# Nanobody mutations at the surface of a DUF2283 protein

The target was a DUF2283 domain-containing protein from Verrucomicrobiota, possibly a single domain of it. The site lay mainly on β-strands, where small hydrophobic residues sat among charged ones, and extended onto a helix and neighboring loops.

Target sequence: MKKETQKLIVHSSRPPVVEFDAEAMAVYVRFRPGKVARTVECEASSMHVAIDLNGRGDVLGIEAIGMQELVIEQLLAAARVETPKIDYSRARLIATGSLIPA

Starting nanobody (VHH) sequence: QVQLQESGGGLVQPGGSLRLSCAASGFTSVIKRMGWFRQAPGKEREFVAASYRRVDSTNYADSVKGRFTISTDNAKNTVYLQMNSLNSGDTAVYYCAALVNFNSNYRSPSAWDYWGQGTQVTVSS

Structure prediction before any mutation:
């Protein structure tokens, strides 16, 4: 009953672009470009997590605020987002005080 | 679309205070950040302050730290800029901006997706 759990899926296997705002402890993992049509907030209690969706419901990216360390697998689990196999060694990092994702 | 409307600009004496407001309308649920830029005559538009919509996390230009305070009223989709201890270097057109795409280069005007029309602030004796 996948529609009942509202499983969110990344439909791209391209390496993501990761953007950091170290001053705000904010990170954005962008899996694909596109116009954000809807943002879904995660109910996780330890940090603010939001998932951006396009008009078709495809995941564009995930925002996390209050995160001092980015572990992408943990962020995906917290957001309940599934991805295809992605080569994270080719991910690009854009930040004023960047860290390489774990 | 998102539309932004600034208000609260005017003439103020050095050392004085002024509060700017910016109301967002339209498709406001996708706004991630709201912020303020300013442009003095003959100069480039420069970053002043920004705030995340959903959390109290703010950034300021060094030239305004301790004097300006950005705040939000999420129920009204409104951002404010409280400007204290104003000096002649603060004279500019102040622009409200909204960021719907996360962008770590937020201090650059090119990062921002929507803009207001601007409100004039003039500091003179």
């Amino acid at each position: 009953m996948k529609k009942e759990t509202q499983k969110l899926i990344v439909h791209s296997s391209r390496p993501p672009v990761v953007e950091f705002d170290a001053e705000a402890m904010a990170v954005y993992v962008r899996f694909r470009p596109g116009k954000v049509a809807r943002t879904v907030e995660c109910e996780a209690s330890s940090m603010h997590v939001a998932i951006d969706l396009n008009g078709r419901g495809d995941v564009l990216g995930i925002e996390a605020i209050g995160m001092q360390e980015l572990v992408i697998e943990q962020l995906l689990a917290a957001a309940r987002v599934e991805t295809p196999k992605i080569d994270y060694s080719r991910a690009r990092l854009i930040a004023t005080g960047s860290l390489i994702p774990a | 679309q998102v539309q932004l409307q600034e208000s609260g600009g005017g003439l103020v004496q050095p050392g004085g205070s002024l509060r700017l407001s910016c109301a967002a309308s339209g498709f406001t649920s996708v706004i991630k950040r709201m912020g303020w830029f300013r442009q003095a005559p003959g100069k480039e538009r420069e970053f002043v302050a920004a705030s995340y919509r959903r959390v109290d996390s703010t950034n300021y230009a060094d030239s305004v730290k301790g004097r300006f305070t950005i705040s939000t009223d999420n129920a009204k989709n409104t951002v404010y800029l409280q400007m204290n201890s104003l000096n002649s270097g603060d004279t500019a057109v102040y622009y409200c901006a909204a960021l719907v795409n996360f962008n770590s280069n937020y201090r650059s005007p090119s990062a921002w997706d929507y803009w207001g029309q601007g409100t004039q602030v003039t500091v003179s004796s």

Numbering is sequential along each chain rather than following an antibody scheme. All structures and binding effects described here were computed, and none was measured. Each candidate was made from the current lead, initially the starting nanobody, and compared with it.

## The central strands

The Y52E candidate was predicted to bind about as well as the starting design, which remained the lead. In CDR2, Tyr52 had hydrogen-bonded to the target's Asp21 and rested against Ala24, Ala26 and Ile65. Glutamate kept only the Ala24 contact and brought its negative charge near the target's Glu63. New contacts from the binder's Lys32 and Val100 may have offset these drawbacks.

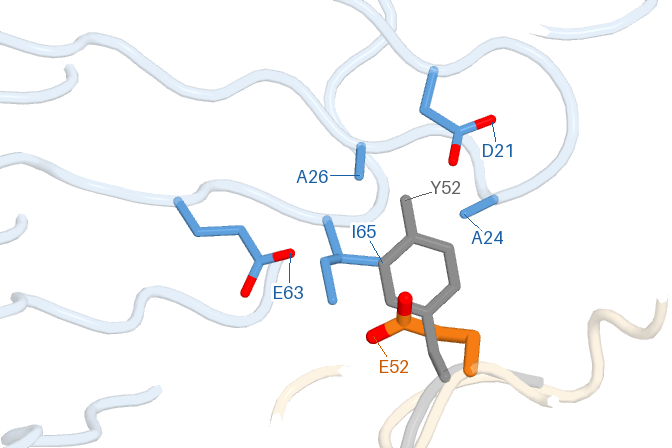
Y52E beside target Asp21, Ala24, Ala26, Glu63 and Ile65, with the old side chain in gray, the new one in orange and target residues in blue. Here and below, any dashes link polar atoms that lie close in one sampled model; a bond that most other predictions lack is treated as absent in the text.

R33Y/F102Y/S104R was predicted to bind worse. In the lead, CDR1 Arg33 formed a salt bridge with the target's Asp21, while in CDR3 Phe102 lay across target Glu19, Ala26, Val27, Tyr28 and Glu63, and Ser104 hydrogen-bonded to Glu19. The candidate could not be placed reliably, and the loss could not be assigned to any one mutation.

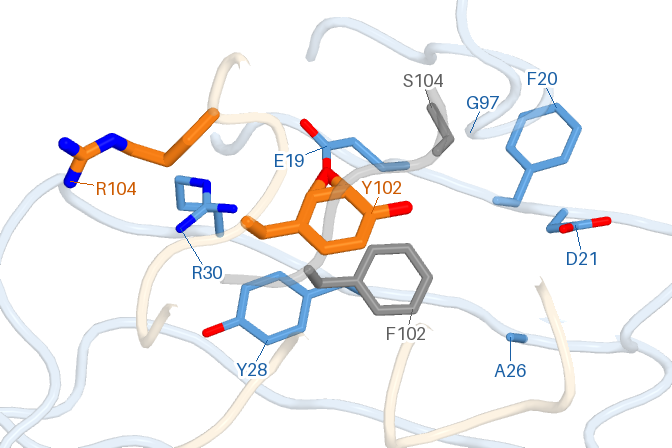
F102Y and S104R near target Glu19, Asp21, Ala26, Tyr28 and Arg30.

Predicted binding was also worse with F102Q alone, and the binding mode was uncertain. A flexible, polar glutamine probably could not replace the flat, nonpolar ring that had covered the target's Ala26 and Tyr28.

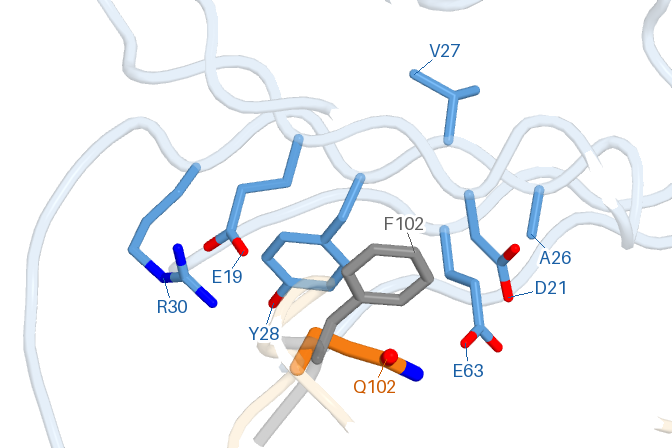
F102Q, laid onto the lead's pose, near target Glu19, Ala26, Val27, Tyr28 and Glu63.

Y52T/V100I/F102L was predicted to bind far worse, with no dependable model of the complex. It removed the binder's aromatic rings at 52 and 102 and enlarged Val100 in CDR3, which had only grazed the target's Val36. Lost packing over the strands was a plausible cause, though the individual effects were unresolved.

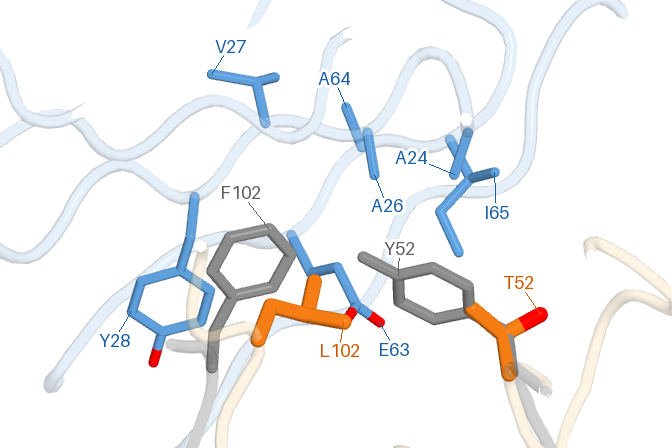
F102L and Y52T, laid onto the lead's pose, near target Ala24, Ala26, Tyr28, Glu63 and Ile65.

## The flanks of the site

V30T/V55S/N103S was predicted to bind better and became the current lead. In CDR1, Thr30 kept valine's contact with the target's Val36 and also reached Arg38, perhaps because a similar shape bearing a hydroxyl suited this partly polar surface. Ser55 in CDR2 retained target Ile65 but gave up His48, and CDR3 position 103 still only brushed target Glu19. The binder's Phe27 and Phe102 lost their packing against target Ala37 and Val27, respectively. The gain could be credited only to the combination.

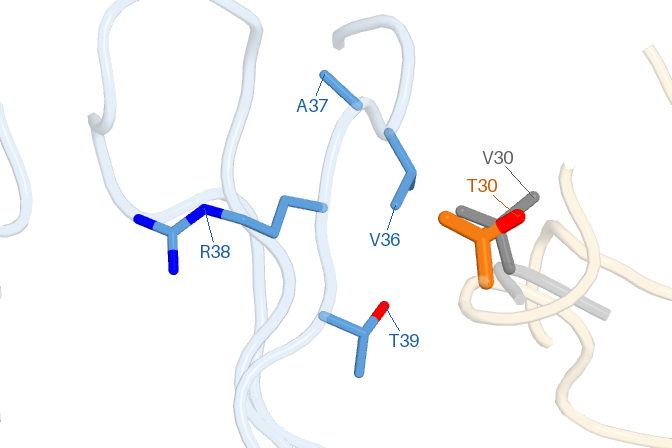
V30T beside target Val36, Ala37, Arg38 and Thr39.

With S29L/R54E, the nanobody was predicted to bind far worse and had no trustworthy pose. Ser29 in CDR1 had made only a marginal contact with the target's Thr39, whereas Arg54 in CDR2 had formed a salt bridge with Glu41 and packed against Ala50. Reversing that charge probably introduced repulsion, although the leucine may also have contributed.

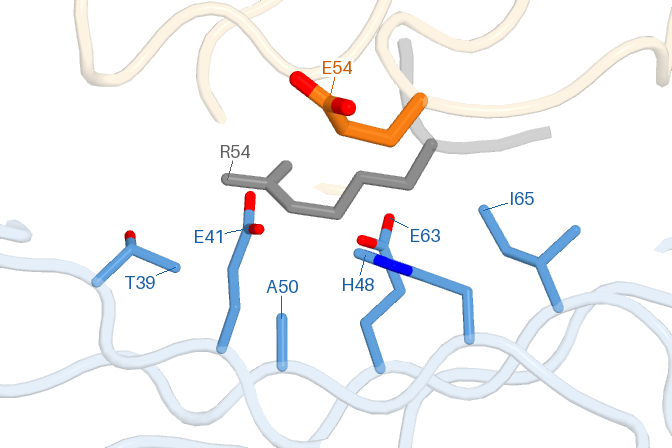
R54E near target Glu41, His48, Ala50, Glu63 and Ile65.

R54K was predicted to bind worse as well. Lysine preserved the salt bridge with the target's Glu41, but leaned against His48 and Ile65 instead of Glu41 and Ala50. Positive charge alone therefore seemed insufficient, and arginine's broad guanidinium group may have fitted this surface more closely.

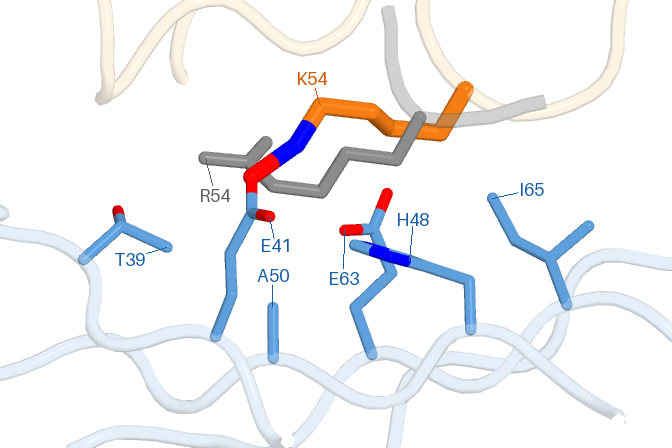
R54K near target Glu41, His48, Ala50 and Ile65.

S57Y left predicted binding essentially unchanged and was not kept. Serine and tyrosine at this CDR2 position both packed against Ala24 in the target's helix, so the ring apparently had room but found no further partner.

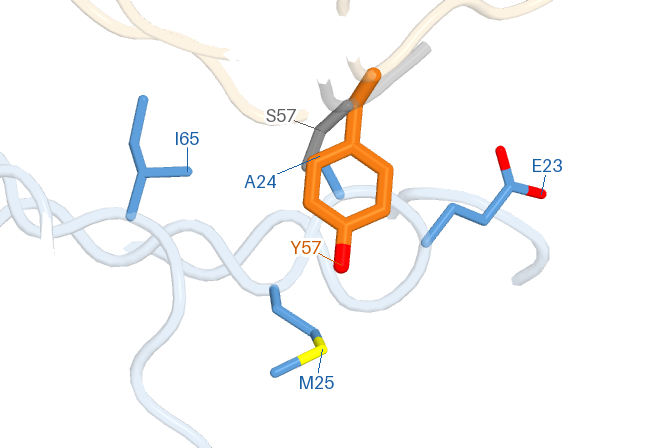
S57Y beside target Glu23, Ala24, Met25 and Ile65.

## CDR3 and CDR1 contacts

F102G/N105W/Y106L was predicted to bind worse. Glycine gave up the phenyl ring's packing on the target's Glu19, Ala26 and Tyr28, and the backbone hydrogen bond to target Arg30 passed to the binder's Asn101. Trp105 reached target Leu99 where asparagine had no stable partner, and Leu106 settled against target Gly97 where tyrosine had made only glancing contacts. These additions apparently did not compensate for the missing ring and for lost contacts from the binder's Lys32 and Ser104.

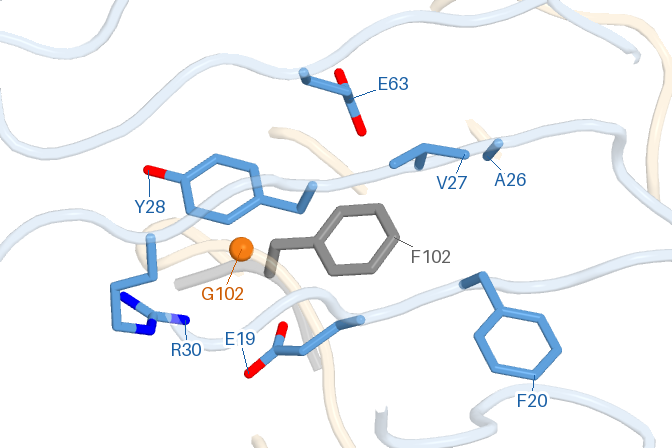
F102G near target Glu19, Ala26, Tyr28 and Arg30.

The T30N/V100I candidate was predicted to bind much like the current lead, which was retained. Asn30 only skimmed the target's Val36 and Ala37, where threonine had packed on Val36 and Arg38, and Ile100 lost valine's faint contact with Val36. The binder's Phe102 regained target Val27, while Lys32 left target Tyr28. The neutral outcome suggested that threonine's packing was not essential.

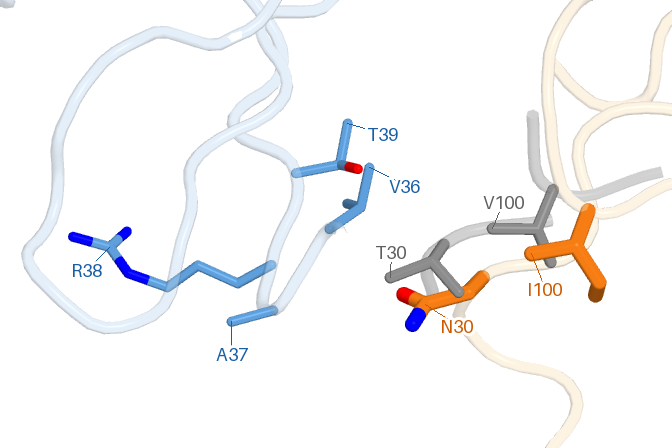
T30N and V100I beside target Val36, Ala37, Arg38 and Thr39.

S29G/R33K/S103Q was predicted to bind worse. Lys33 maintained the salt bridge with the target's Asp21, and positions 29 and 103 remained marginal. Nearby, the binder's Thr30 moved from target Val36 and Arg38 to Thr39, and Lys32 traded packing on Tyr28 for a salt bridge with Glu63. Glycine may have loosened CDR1, but the contacts did not single out a cause.

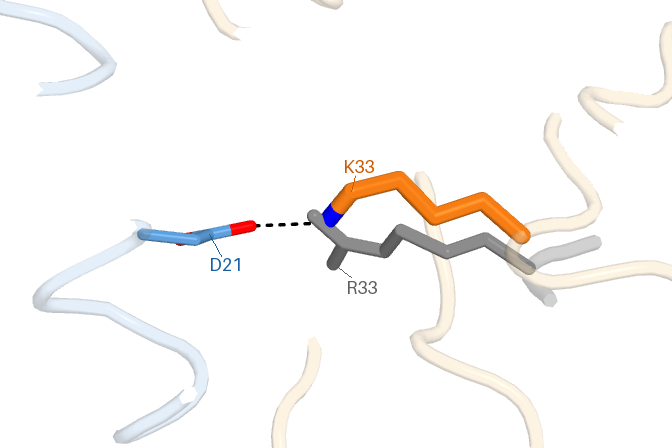
R33K beside target Asp21.

## The alanine patch and surrounding charges

The CDR2 combination Y52K/S55Y/S57T was predicted to bind far worse, and its placement was unreliable. These binder positions had together covered the target's Ala24, Ala26 and Ile65. A positive charge on that nonpolar patch or crowding by Tyr55 could have been responsible. Loss of the Tyr52 ring alone seemed a less likely explanation, since glutamate had been tolerated there.

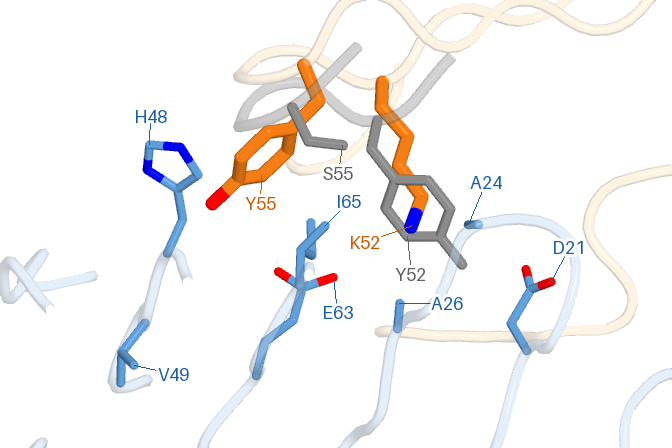
Y52K and S55Y near target Asp21, Ala24, Ala26, His48 and Ile65.

K32I by itself was predicted to bind far worse and yielded no credible pose. In CDR1, Lys32 had packed against the target's Tyr28 and Glu63 while forming a salt bridge with target Asp52. The shorter, uncharged isoleucine presumably left this acidic region without a compensating charge.

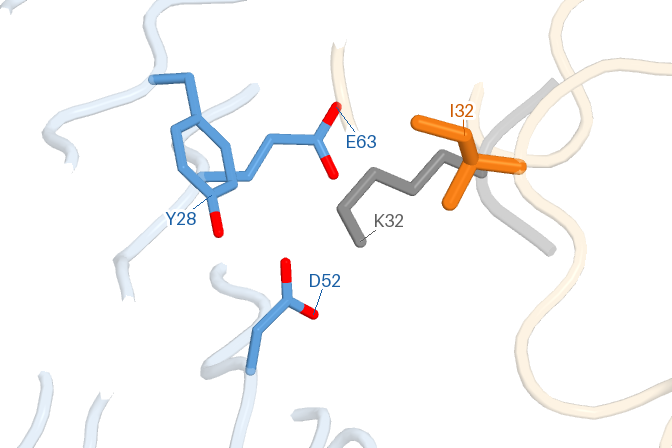
K32I near target Tyr28, Asp52 and Glu63.

For S103R, the prediction was worse binding. Serine had only just reached the target's Glu19, and arginine ended up close to target Arg30 rather than pairing with the glutamate. Repulsion between the positive charges probably outweighed the renewed contact of the binder's Phe102 with target Val27.

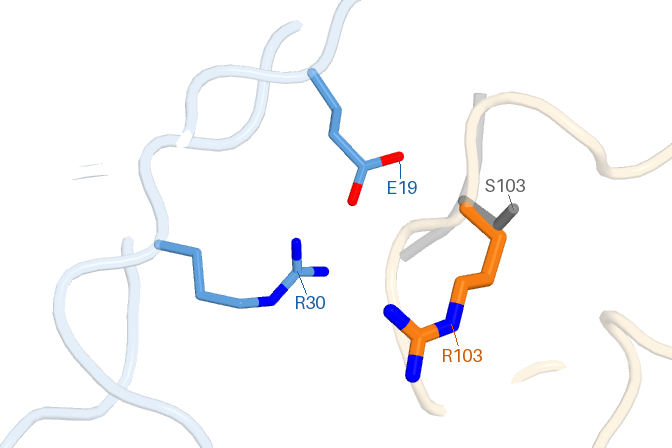
S103R near target Glu19 and Arg30.

T30Q/R54Y/S104F was predicted to bind far worse, and the complex could not be modelled with confidence. Besides lengthening binder residue 30, it removed the charge that paired Arg54 with the target's Glu41 and the hydroxyl of Ser104, which had hydrogen-bonded to target Glu19 while lying against Thr96. Aromatic rings were probably poor substitutes for these polar interactions, but no mutation was isolated.

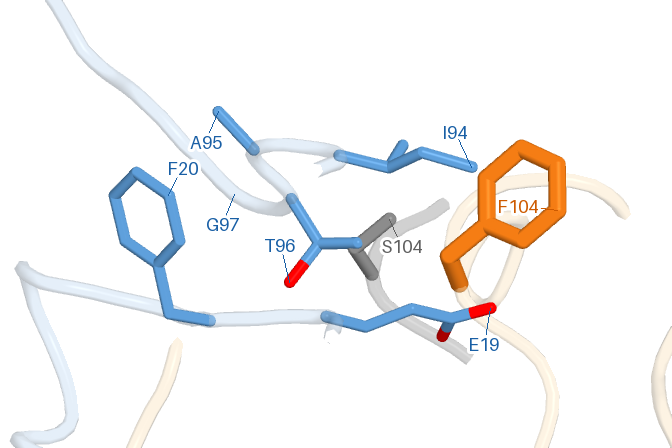
S104F near target Glu19, Phe20, Ala95, Thr96 and Gly97.

## The rim from target Gly34 to Thr39

F27S was predicted to bind better and became the current lead. Phenylalanine and serine at this CDR1 position each made only slight contact with the target's Ala37, so the contacts did not explain the gain. Removing a large, underused hydrophobic group may have helped.

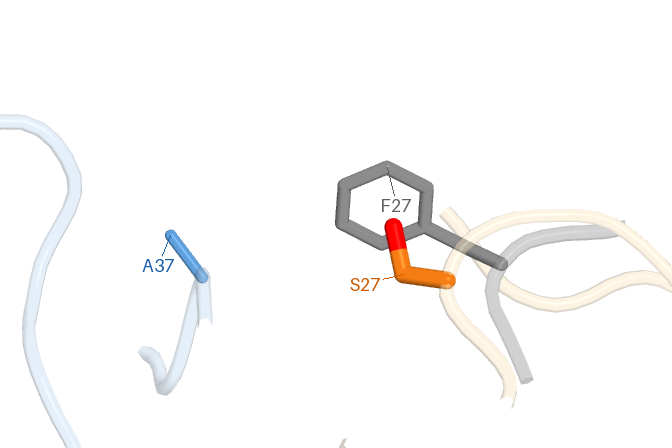
F27S beside target Ala37.

S29D was predicted to bind better still and was carried forward. Whereas serine had merely grazed the target's Thr39, aspartate hydrogen-bonded to its backbone, and the binder's Arg54 gained packing against target His48 and Ala50. A short carboxylate is a good acceptor for a backbone NH, which may have secured CDR1 along this strand.

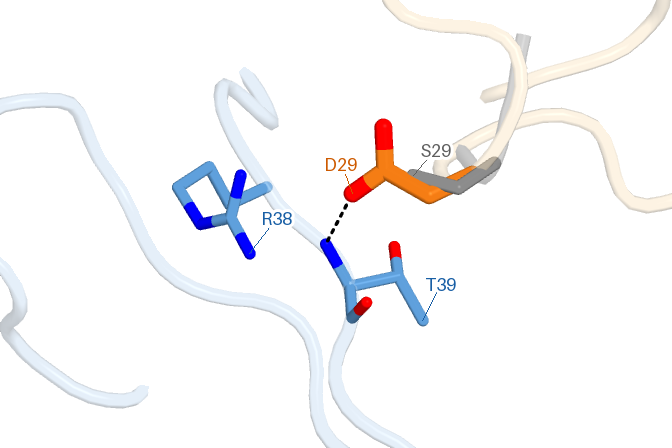
S29D beside target Arg38 and Thr39.

L99Q/N101Q was predicted to bind better and took over as the current lead. In CDR3, Asn101 had lightly touched the target's Gly34 and Val36, but the longer Gln101 hydrogen-bonded to the backbone of both and packed on Val36. Binder position 99 had no persistent target contact before or after, and Lys32 lost its packing on target Tyr28. Glutamine's reach at 101 was the likelier source of the gain, although the mutations were not tested separately.

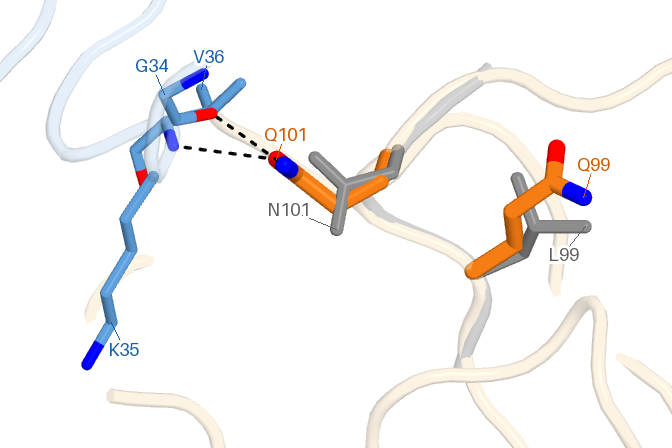
N101Q and L99Q near target Gly34, Lys35 and Val36.

## What the target favors

The best design carried F27S/S29D/V30T/V55S/L99Q/N101Q/N103S. It was predicted to bind far better than the starting nanobody, and its interface was modelled with confidence.

Final sequence: QVQLQESGGGLVQPGGSLRLSCAASGSTDTIKRMGWFRQAPGKEREFVAASYRRSDSTNYADSVKGRFTISTDNAKNTVYLQMNSLNSGDTAVYYCAAQVQFSSNYRSPSAWDYWGQGTQVTVSS

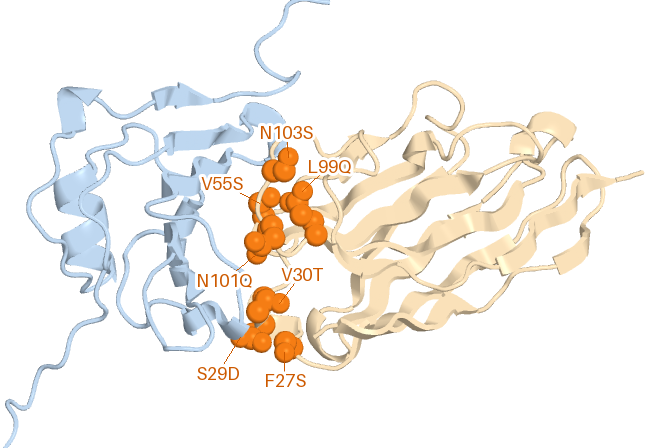
The final complex, with the target in pale blue, the binder in pale orange and side chains that differ from the start as orange spheres.

The predictions favored a binder that met the target's acidic residues with long, positive side chains: Lys32 at target Asp52, and Arg54 at Glu41 and, in the best design, Glu63. They also favored the Phe102 ring over target Ala26 and Tyr28, since every candidate that replaced it fared worse. Arg33 at target Asp21 and Ser104 at Glu19 appeared worth keeping, though they were changed only in combinations. Tyr52 covered the target's Ala24, Ala26 and Ile65 but could be exchanged for glutamate, and position 57 accepted either serine or tyrosine.

At the rim, the predictions favored polar side chains able to reach the target's backbone, namely Asp29 for Thr39 and probably Gln101 for Gly34 and Val36. Serine was preferred to phenylalanine at binder position 27, while Thr30, Ser55 and Ser103 were supported as a group. The changes to avoid, on these predictions, were removing the charge at binder position 32, replacing Arg54 even with lysine, giving up Phe102, and placing arginine at 103 beside the target's Arg30.